Student: What surface does this 91-residue minibinder cover on its target, the PII uridylyl-transferase from Cyanophyceae?

The target is: MNELYLNHPTFGLLYSLCQVDENQALFTTLYAQRLFFRVYFRPPDNSGDPAAMEELVFDPISRNEARQLIEEQMRLLRRAARQDELEQLQLIYKQTFS

The starting binder is: GEESFKSALLEEFRENGAEDKGEDFLSRYRDSFSKFFESLEKKGLSEDSKEYKIFLSRHLLMQMLLYLEKHDDEKVDEVIIKFYRKHLLIQ

Structure prediction before any mutation:
């Protein structure tokens, strides 16, 4: 998932904190940073409609769970020696949880 | 209904050692929940329906957001999310 921003129908504008895996990303509410969502795409049910869009799933998670997900991604980046990405994620972590 | 929701939410808080926080949360938003459940009753939605669970989960999460902006409390956050997963998540 490559989107930087998404609109939640109830909670408004969300922004991306990090990629969790190839099909999932962690988002939070832009201004309050109090609701956290694991966001992923679900294939459309109507394969006969070429205009059908994939369905976004917004799965709310706790702040502690969101923190643990980012910490796991930082560990993976460190192990892979992806220093520039790690430094960017460390800044996001500090801005979100301190 | 409203009373069964309140009882179940308080039970989740009690199981997590935080019943007083659950009571505080529900007390602060008593009127909001009362008006919310009145609107659901007027719509005639079944408590087992997807629509009921969607409306309730969105209202609950909105009240949690408002509470946490004033009372930065990770226990309330964790317990309400746990309650959502047990009772309101549609799979």
């Amino acid at each position: 998932m490559n989107e930087l921003y998404l609109n939640h129908p109830t909670f408004g504008l969300l922004y991306s904190l990090c990629q969790v895996d190839e099909n999932q990303a962690l988002f939070t509410t832009l201004y309050a940073q109090r609701l956290f969502f694991r966001v992923y795409f679900r294939p459309p049910d109507n394969s006969g409609d070429p205009a059908a869009m994939e369905e976004l799933v917004f799965d709310p998670i706790s702040r502690n769970e969101a923190r643990q997900l980012i910490e796991e991604q930082m560990r993976l980046l460190r192990r892979a020696a992806r220093q520039d990405e790690l430094e960017q994620l460390q800044l996001i972590y500090k801005q979100t949880f301190s | 209904g409203e009373e069964s929701f309140k009882s179940a939410l308080l039970e989740e808080f009690r199981e997590n050692g935080a019943e007083d926080k659950g009571e505080d949360f529900l007390s602060r938003y008593r009127d909001s929940f009362s008006k919310f459940f009145e609107s659901l009753e007027k719509k005639g939605l079944s408590e087992d329906s997807k629509e009921y669970k969607i409306f309730l989960s969105r209202h609950l999460l909105m009240q949690m957001l408002l509470y946490l902006e004033k009372h930065d409390d990770e226990k309330v956050d964790e317990v309400i999310i746990k309650f959502y997963r047990k009772h309101l998540l549609i799979q």

Tutor: Its third and fourth helices cover a patch of loops, strands and helix, with nonpolar side chains amid charged ones. All structures and binding outcomes here are computed, not measured. Each variant is compared with its parent, the best design so far.

Student: What do R58T in helix 3 and E74D in helix 4 do?

Tutor: The variant scores level with the parent, which stays. Thr58 still touches target Thr10 but loses arginine's hydrogen bond to it. The shorter Asp74 trades a salt bridge with target Arg67 for bridges to Arg34 and Arg63.

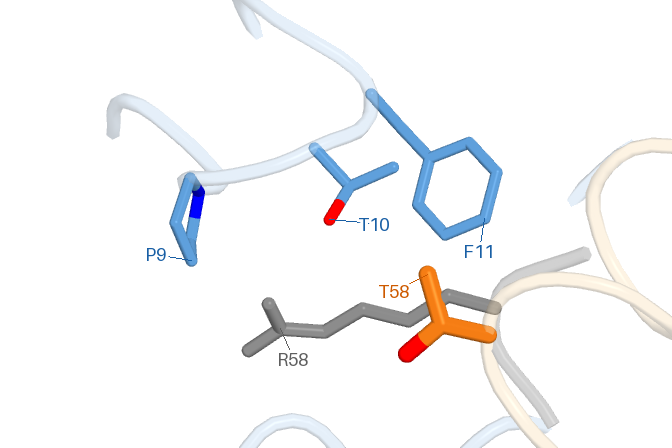
R58T beside target Thr10 and Phe11, with the old side chain gray, the new orange and target residues blue. Here and below, any dashes link polar atoms that lie close in one sampled model; a bond that most other predictions lack is treated as absent in the text.

Student: And R58D with D77S in helix 4?

Tutor: That scores far below the parent, with no reliable pose. Arg58 hydrogen-bonds to target Thr10, and Asp77 to the backbone of target Arg63. This pair alone cannot show which replacement matters.

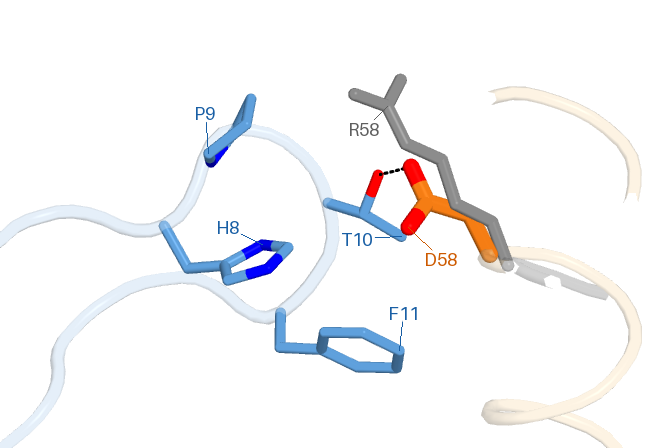
R58D near target His8, Thr10 and Phe11.

Student: How about E74D with Y84W, also in helix 4?

Tutor: They are expected to reduce affinity sharply, and the binder's placement becomes uncertain. Tyr84 rests against target Pro60, where tryptophan may be too bulky.

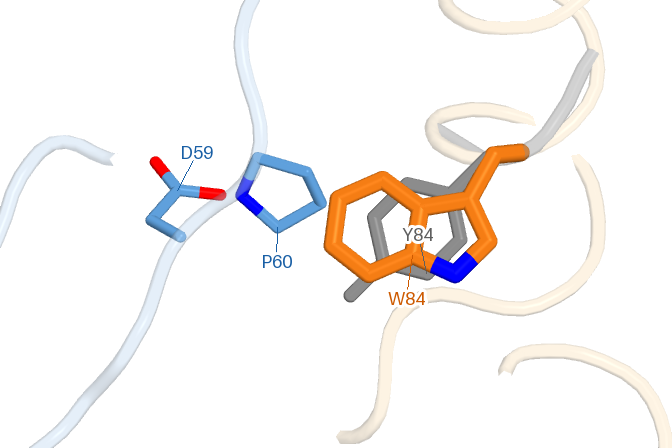
Y84W, laid onto the parent's pose, near target Asp59 and Pro60.

Student: What if E74D comes with L89R, in a binder loop?

Tutor: This scores far above the parent, and both replacements carry forward. Leu89 only grazes target Asp59, whereas the positive Arg89 forms a salt bridge with it. Asp74 pairs with target Arg63 instead of Arg67. The added charge pair plausibly helps, though L89R never appears alone.

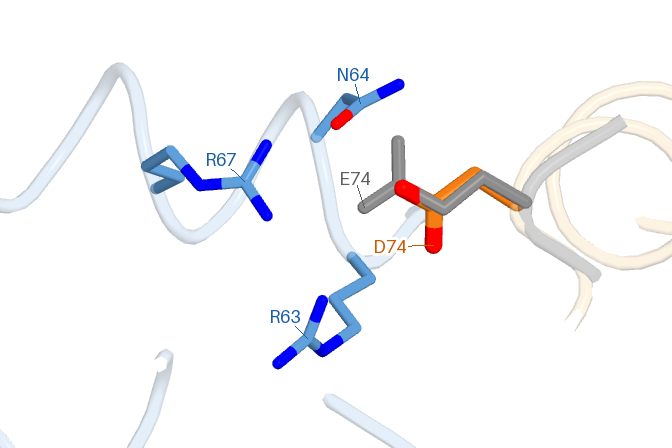
E74D near target Arg63, Asn64 and Arg67.

Student: What about L61G in helix 3, with D77L?

Tutor: The pair scores far below the parent, and no convincing pose emerges. Glycine removes the side chain lying against target Phe11 and Pro60, while Leu77 cannot reproduce aspartate's hydrogen bond to the target backbone.

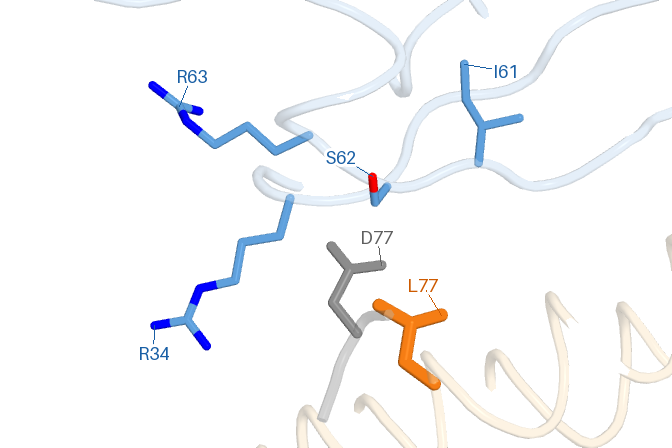
D77L near target Ser62 and Arg63.

Student: And Y84F with R89W?

Tutor: Expect a large reduction in affinity. Phe84 still meets target Pro60. Trp89 lies against target Val57, Phe58 and Asp59 but forfeits the salt bridge, and binder Asp74 loses its bridge too. Broader contact apparently cannot replace charge pairing, although the missing tyrosine hydroxyl may contribute.

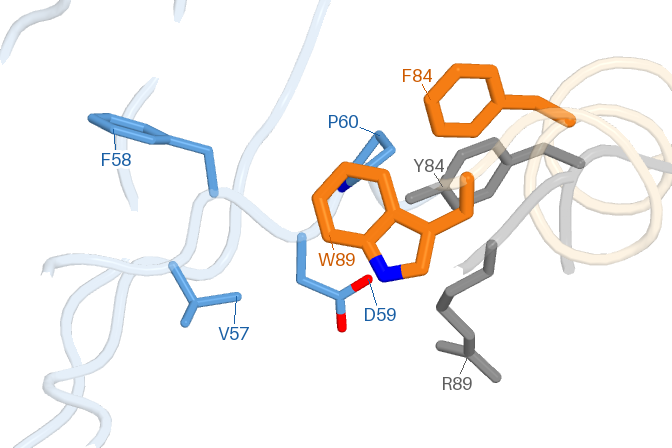
R89W and Y84F near target Val57, Phe58, Asp59 and Pro60.

Student: How does L68S in helix 3 fare with D77N?

Tutor: It scores far below the parent, without a trustworthy pose. Serine shortens a side chain that leans on target Arg34, and asparagine removes the charge beside the backbone of target Arg63.

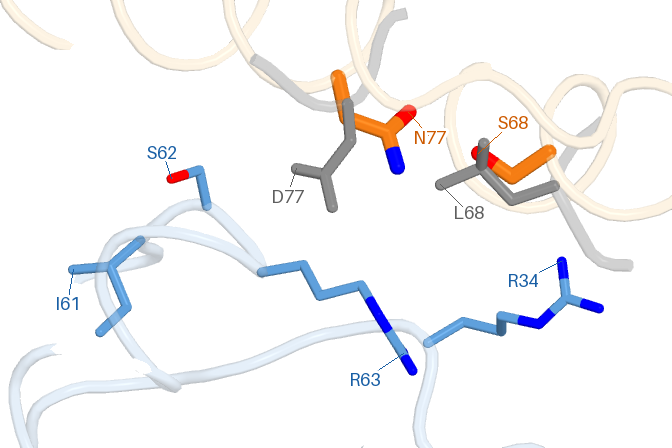
D77N and L68S near target Arg34, Ser62 and Arg63.

Student: Suppose D77N comes with L68W instead?

Tutor: That also scores far below the parent, its pose unresolved. With small and large residues at 68 faring alike, suspicion falls on the shared D77N, though leucine itself may be needed.

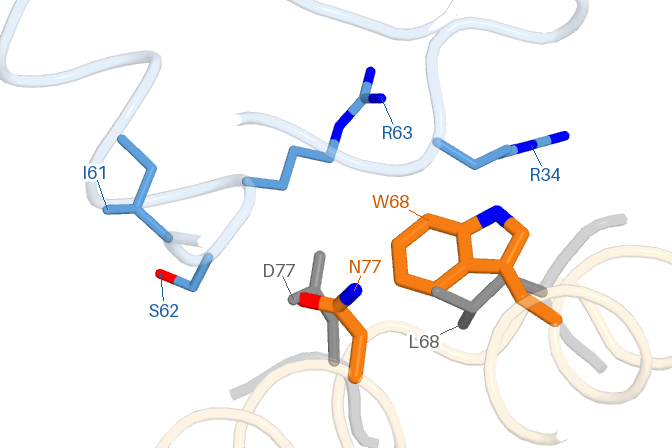
D77N and L68W near target Arg34, Ser62 and Arg63.

Student: What of E3P in helix 1 and L65G in helix 3?

Tutor: They are expected to enhance affinity, and this becomes the parent. Position 3 has no lasting target contact either way. Leu65 sits against target Arg34, while Gly65 only brushes Arg34 and Leu35, and binder Asp72 and Asp74 lose salt bridges. The contacts don't explain the gain.

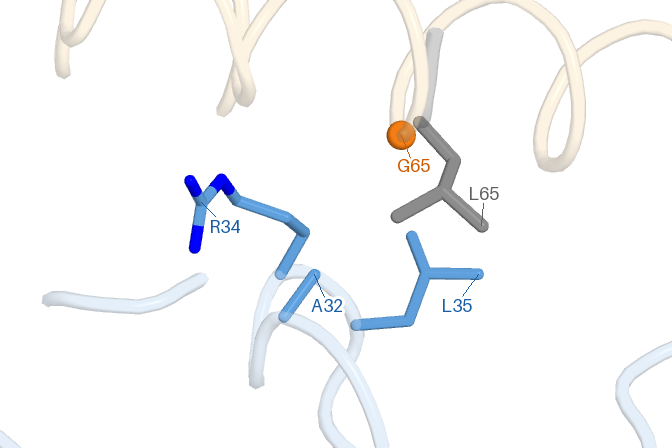
L65G near target Ala32, Arg34 and Leu35.

Student: And L61V with E78D in helix 4?

Tutor: This variant scores far below the parent. The binder shifts, with Val61 keeping target Phe11 but exchanging Pro60 for Tyr31 and Leu35. Asp78 loses glutamate's hydrogen bond to target Asn64, perhaps for lack of reach.

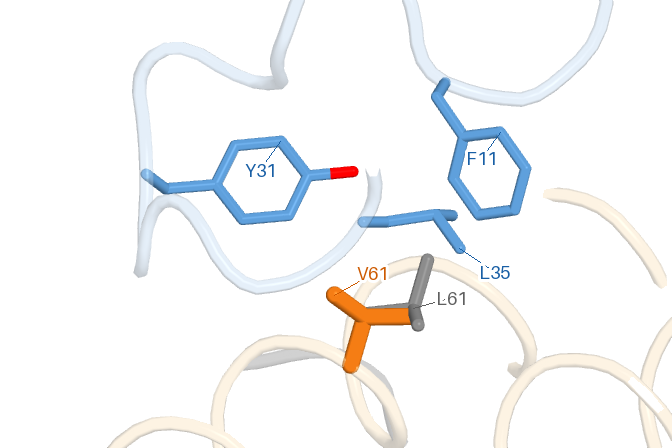
L61V near target Phe11, Tyr31 and Leu35, with the old binder laid onto the new pose.

Student: What happens with F55E and R58D, both in helix 3?

Tutor: The variant scores above the parent and takes its place. Position 55 makes no steady target contact before or after. In the outgoing parent, Arg58 merely touches target Thr10; Asp58 hydrogen-bonds to it and also meets Phe11. Binder Glu69 and Asp74 gain hydrogen bonds too. Either replacement could be responsible, but D77S now looks the likelier problem in the earlier R58D variant.

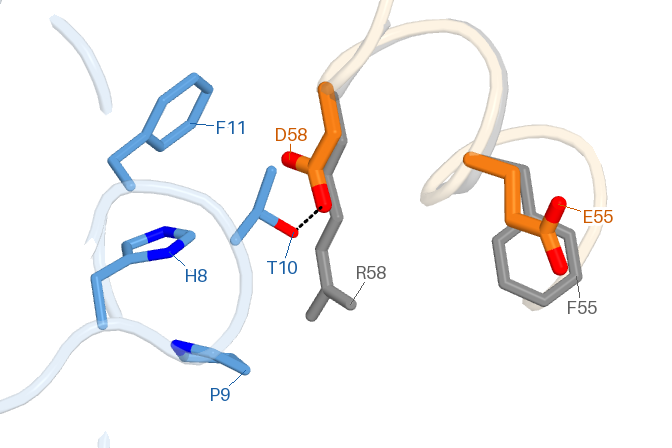
R58D and F55E with target His8, Thr10 and Phe11.

Student: How about E69K in helix 3, with E78V?

Tutor: Together they are expected to reduce affinity greatly. Lys69 keeps contact with target Ala32 but loses glutamate's hydrogen bond to the Gln33 backbone. Nonpolar Val78 cannot hydrogen-bond to target Asn64, and binder Asp74 lets go of it as well.

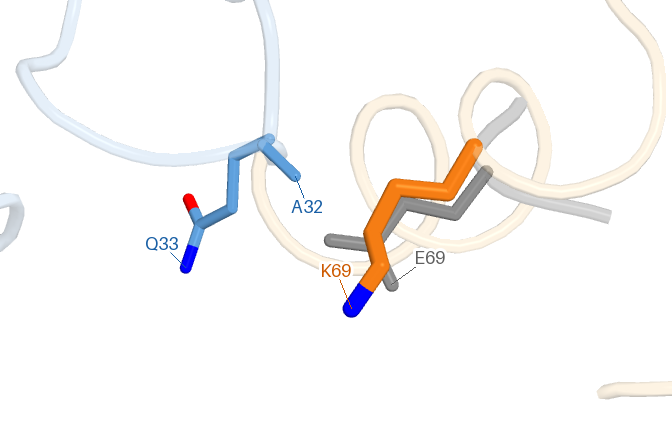
E69K near target Ala32 and Gln33.

Student: And L61V with G65S?

Tutor: Predicted affinity is about unchanged, so the parent stays. Val61 keeps target Phe11 and Pro60, and both new side chains meet target Leu35. Elsewhere, contacts are both gained and lost. Valine evidently can fit, which hints that E78D hurt the earlier L61V variant.

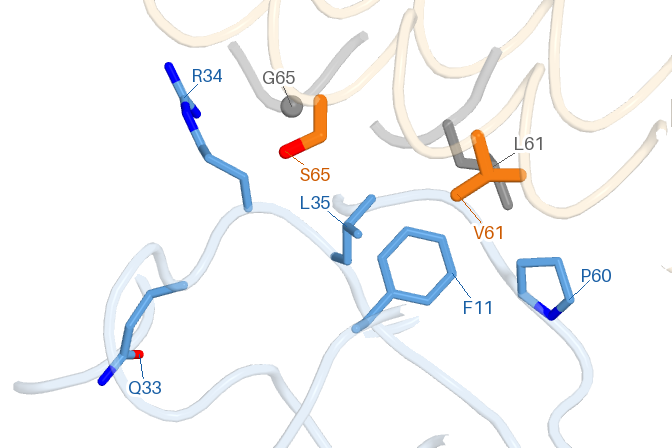
L61V and G65S near target Phe11, Leu35 and Pro60.

Student: What about L61E with R85K in helix 4?

Tutor: It scores far below the parent and cannot be placed reliably. Glu61 would bring a charge against the target's nonpolar Phe11 and Pro60, which is probably costly. Lys85 stays positive but may not preserve arginine's salt bridge with target Glu65.

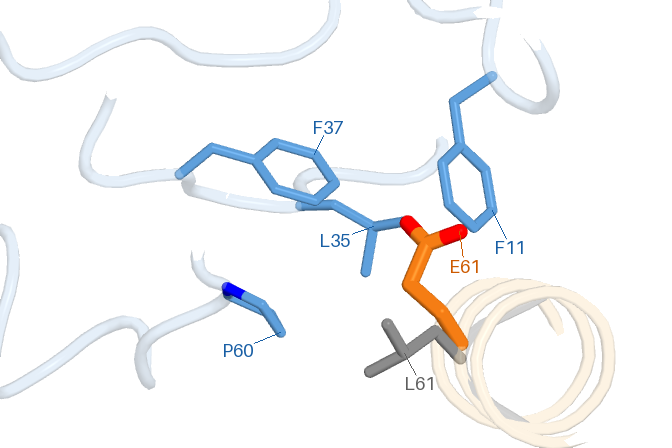
L61E, laid onto the parent's pose, near target Phe11, Leu35, Phe37 and Pro60.

Student: And L61W with Y84F?

Tutor: A steep reduction in affinity is expected. Both positions keep their partners, though binder Asp58 loses target Phe11 and Asp74 loses target Asn64. Tryptophan's bulk or the missing hydroxyl could matter, but the contacts don't settle it.

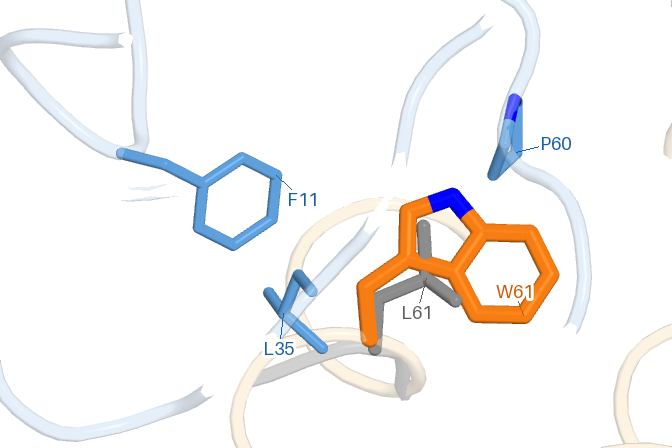
L61W near target Phe11, Leu35 and Pro60.

Student: What do E78T and I81R in helix 4 do?

Tutor: They score far below the parent, leaving no dependable pose. Ile81 nestles against target Pro60, Ile61 and Ser62, where a long, charged arginine probably fits poorly. Thr78 may also fall short of target Asn64.

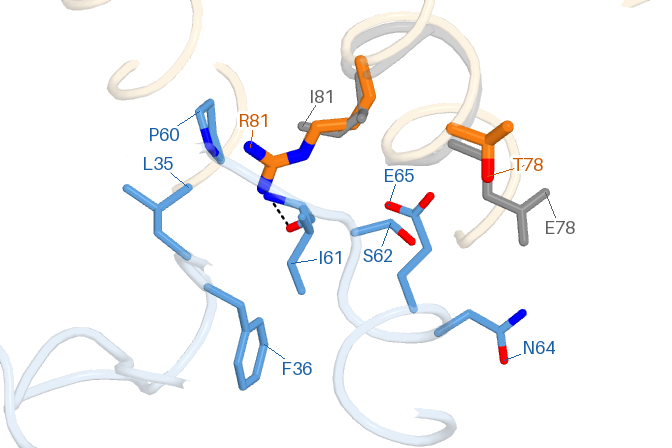
I81R and E78T near target Pro60, Ile61, Ser62 and Asn64.

Student: And E69M with I81Y?

Tutor: These are expected to reduce affinity substantially. Tyr81 keeps isoleucine's contacts and adds a hydrogen bond to the backbone of target Ile61. However, Met69 loses target Gln33, and binder Asp74 loses target Asn64. Those losses, or tyrosine's size, may outweigh the new bond.

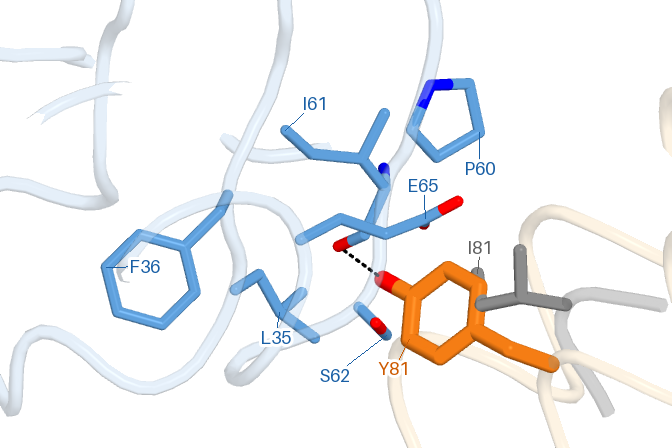
I81Y near target Pro60, Ile61 and Ser62.

Student: Which design ranks highest overall?

Tutor: The one carrying E3P, F55E, R58D, L65G, E74D and L89R. It scores far above the start, with a confidently predicted interface.

Its sequence is: GEPSFKSALLEEFRENGAEDKGEDFLSRYRDSFSKFFESLEKKGLSEDSKEYKIELSDHLLMQMGLYLEKHDDDKVDEVIIKFYRKHLRIQ

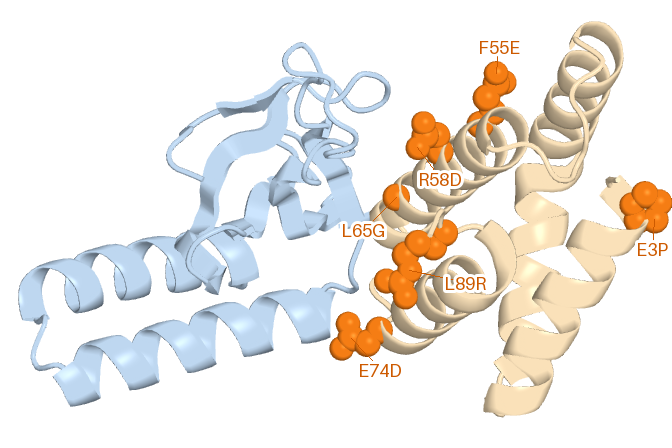
The final complex, with the target pale blue, the binder pale orange and side chains that differ from the start as orange spheres.

Student: So what does this target want from a binder?

Tutor: The predictions favor a nonpolar center: binder Leu61 and Met62 against target Phe11, and binder Leu61, Ile81 and Tyr84 around target Pro60. Positions 61 and 81 seem to suit medium aliphatic side chains, with valine sometimes tolerated at 61, while 65 can be small.

Around that center, they favor acidic hydrogen-bond partners: binder Asp58 for target Thr10, Glu69 for the target's Gln33 backbone, Asp77 for its Arg63 backbone, and Asp74 and Glu78 for its Asn64. Binder Arg85 and Arg89 supply positive charges for target Glu65 and Asp59.

They disfavor variants that put charge or large rings at 61 or 81, put glycine at 61, or replace binder Glu69, Asp77, Glu78, Tyr84 or Arg89. Because the replacements come in pairs, each single-position preference remains an inference.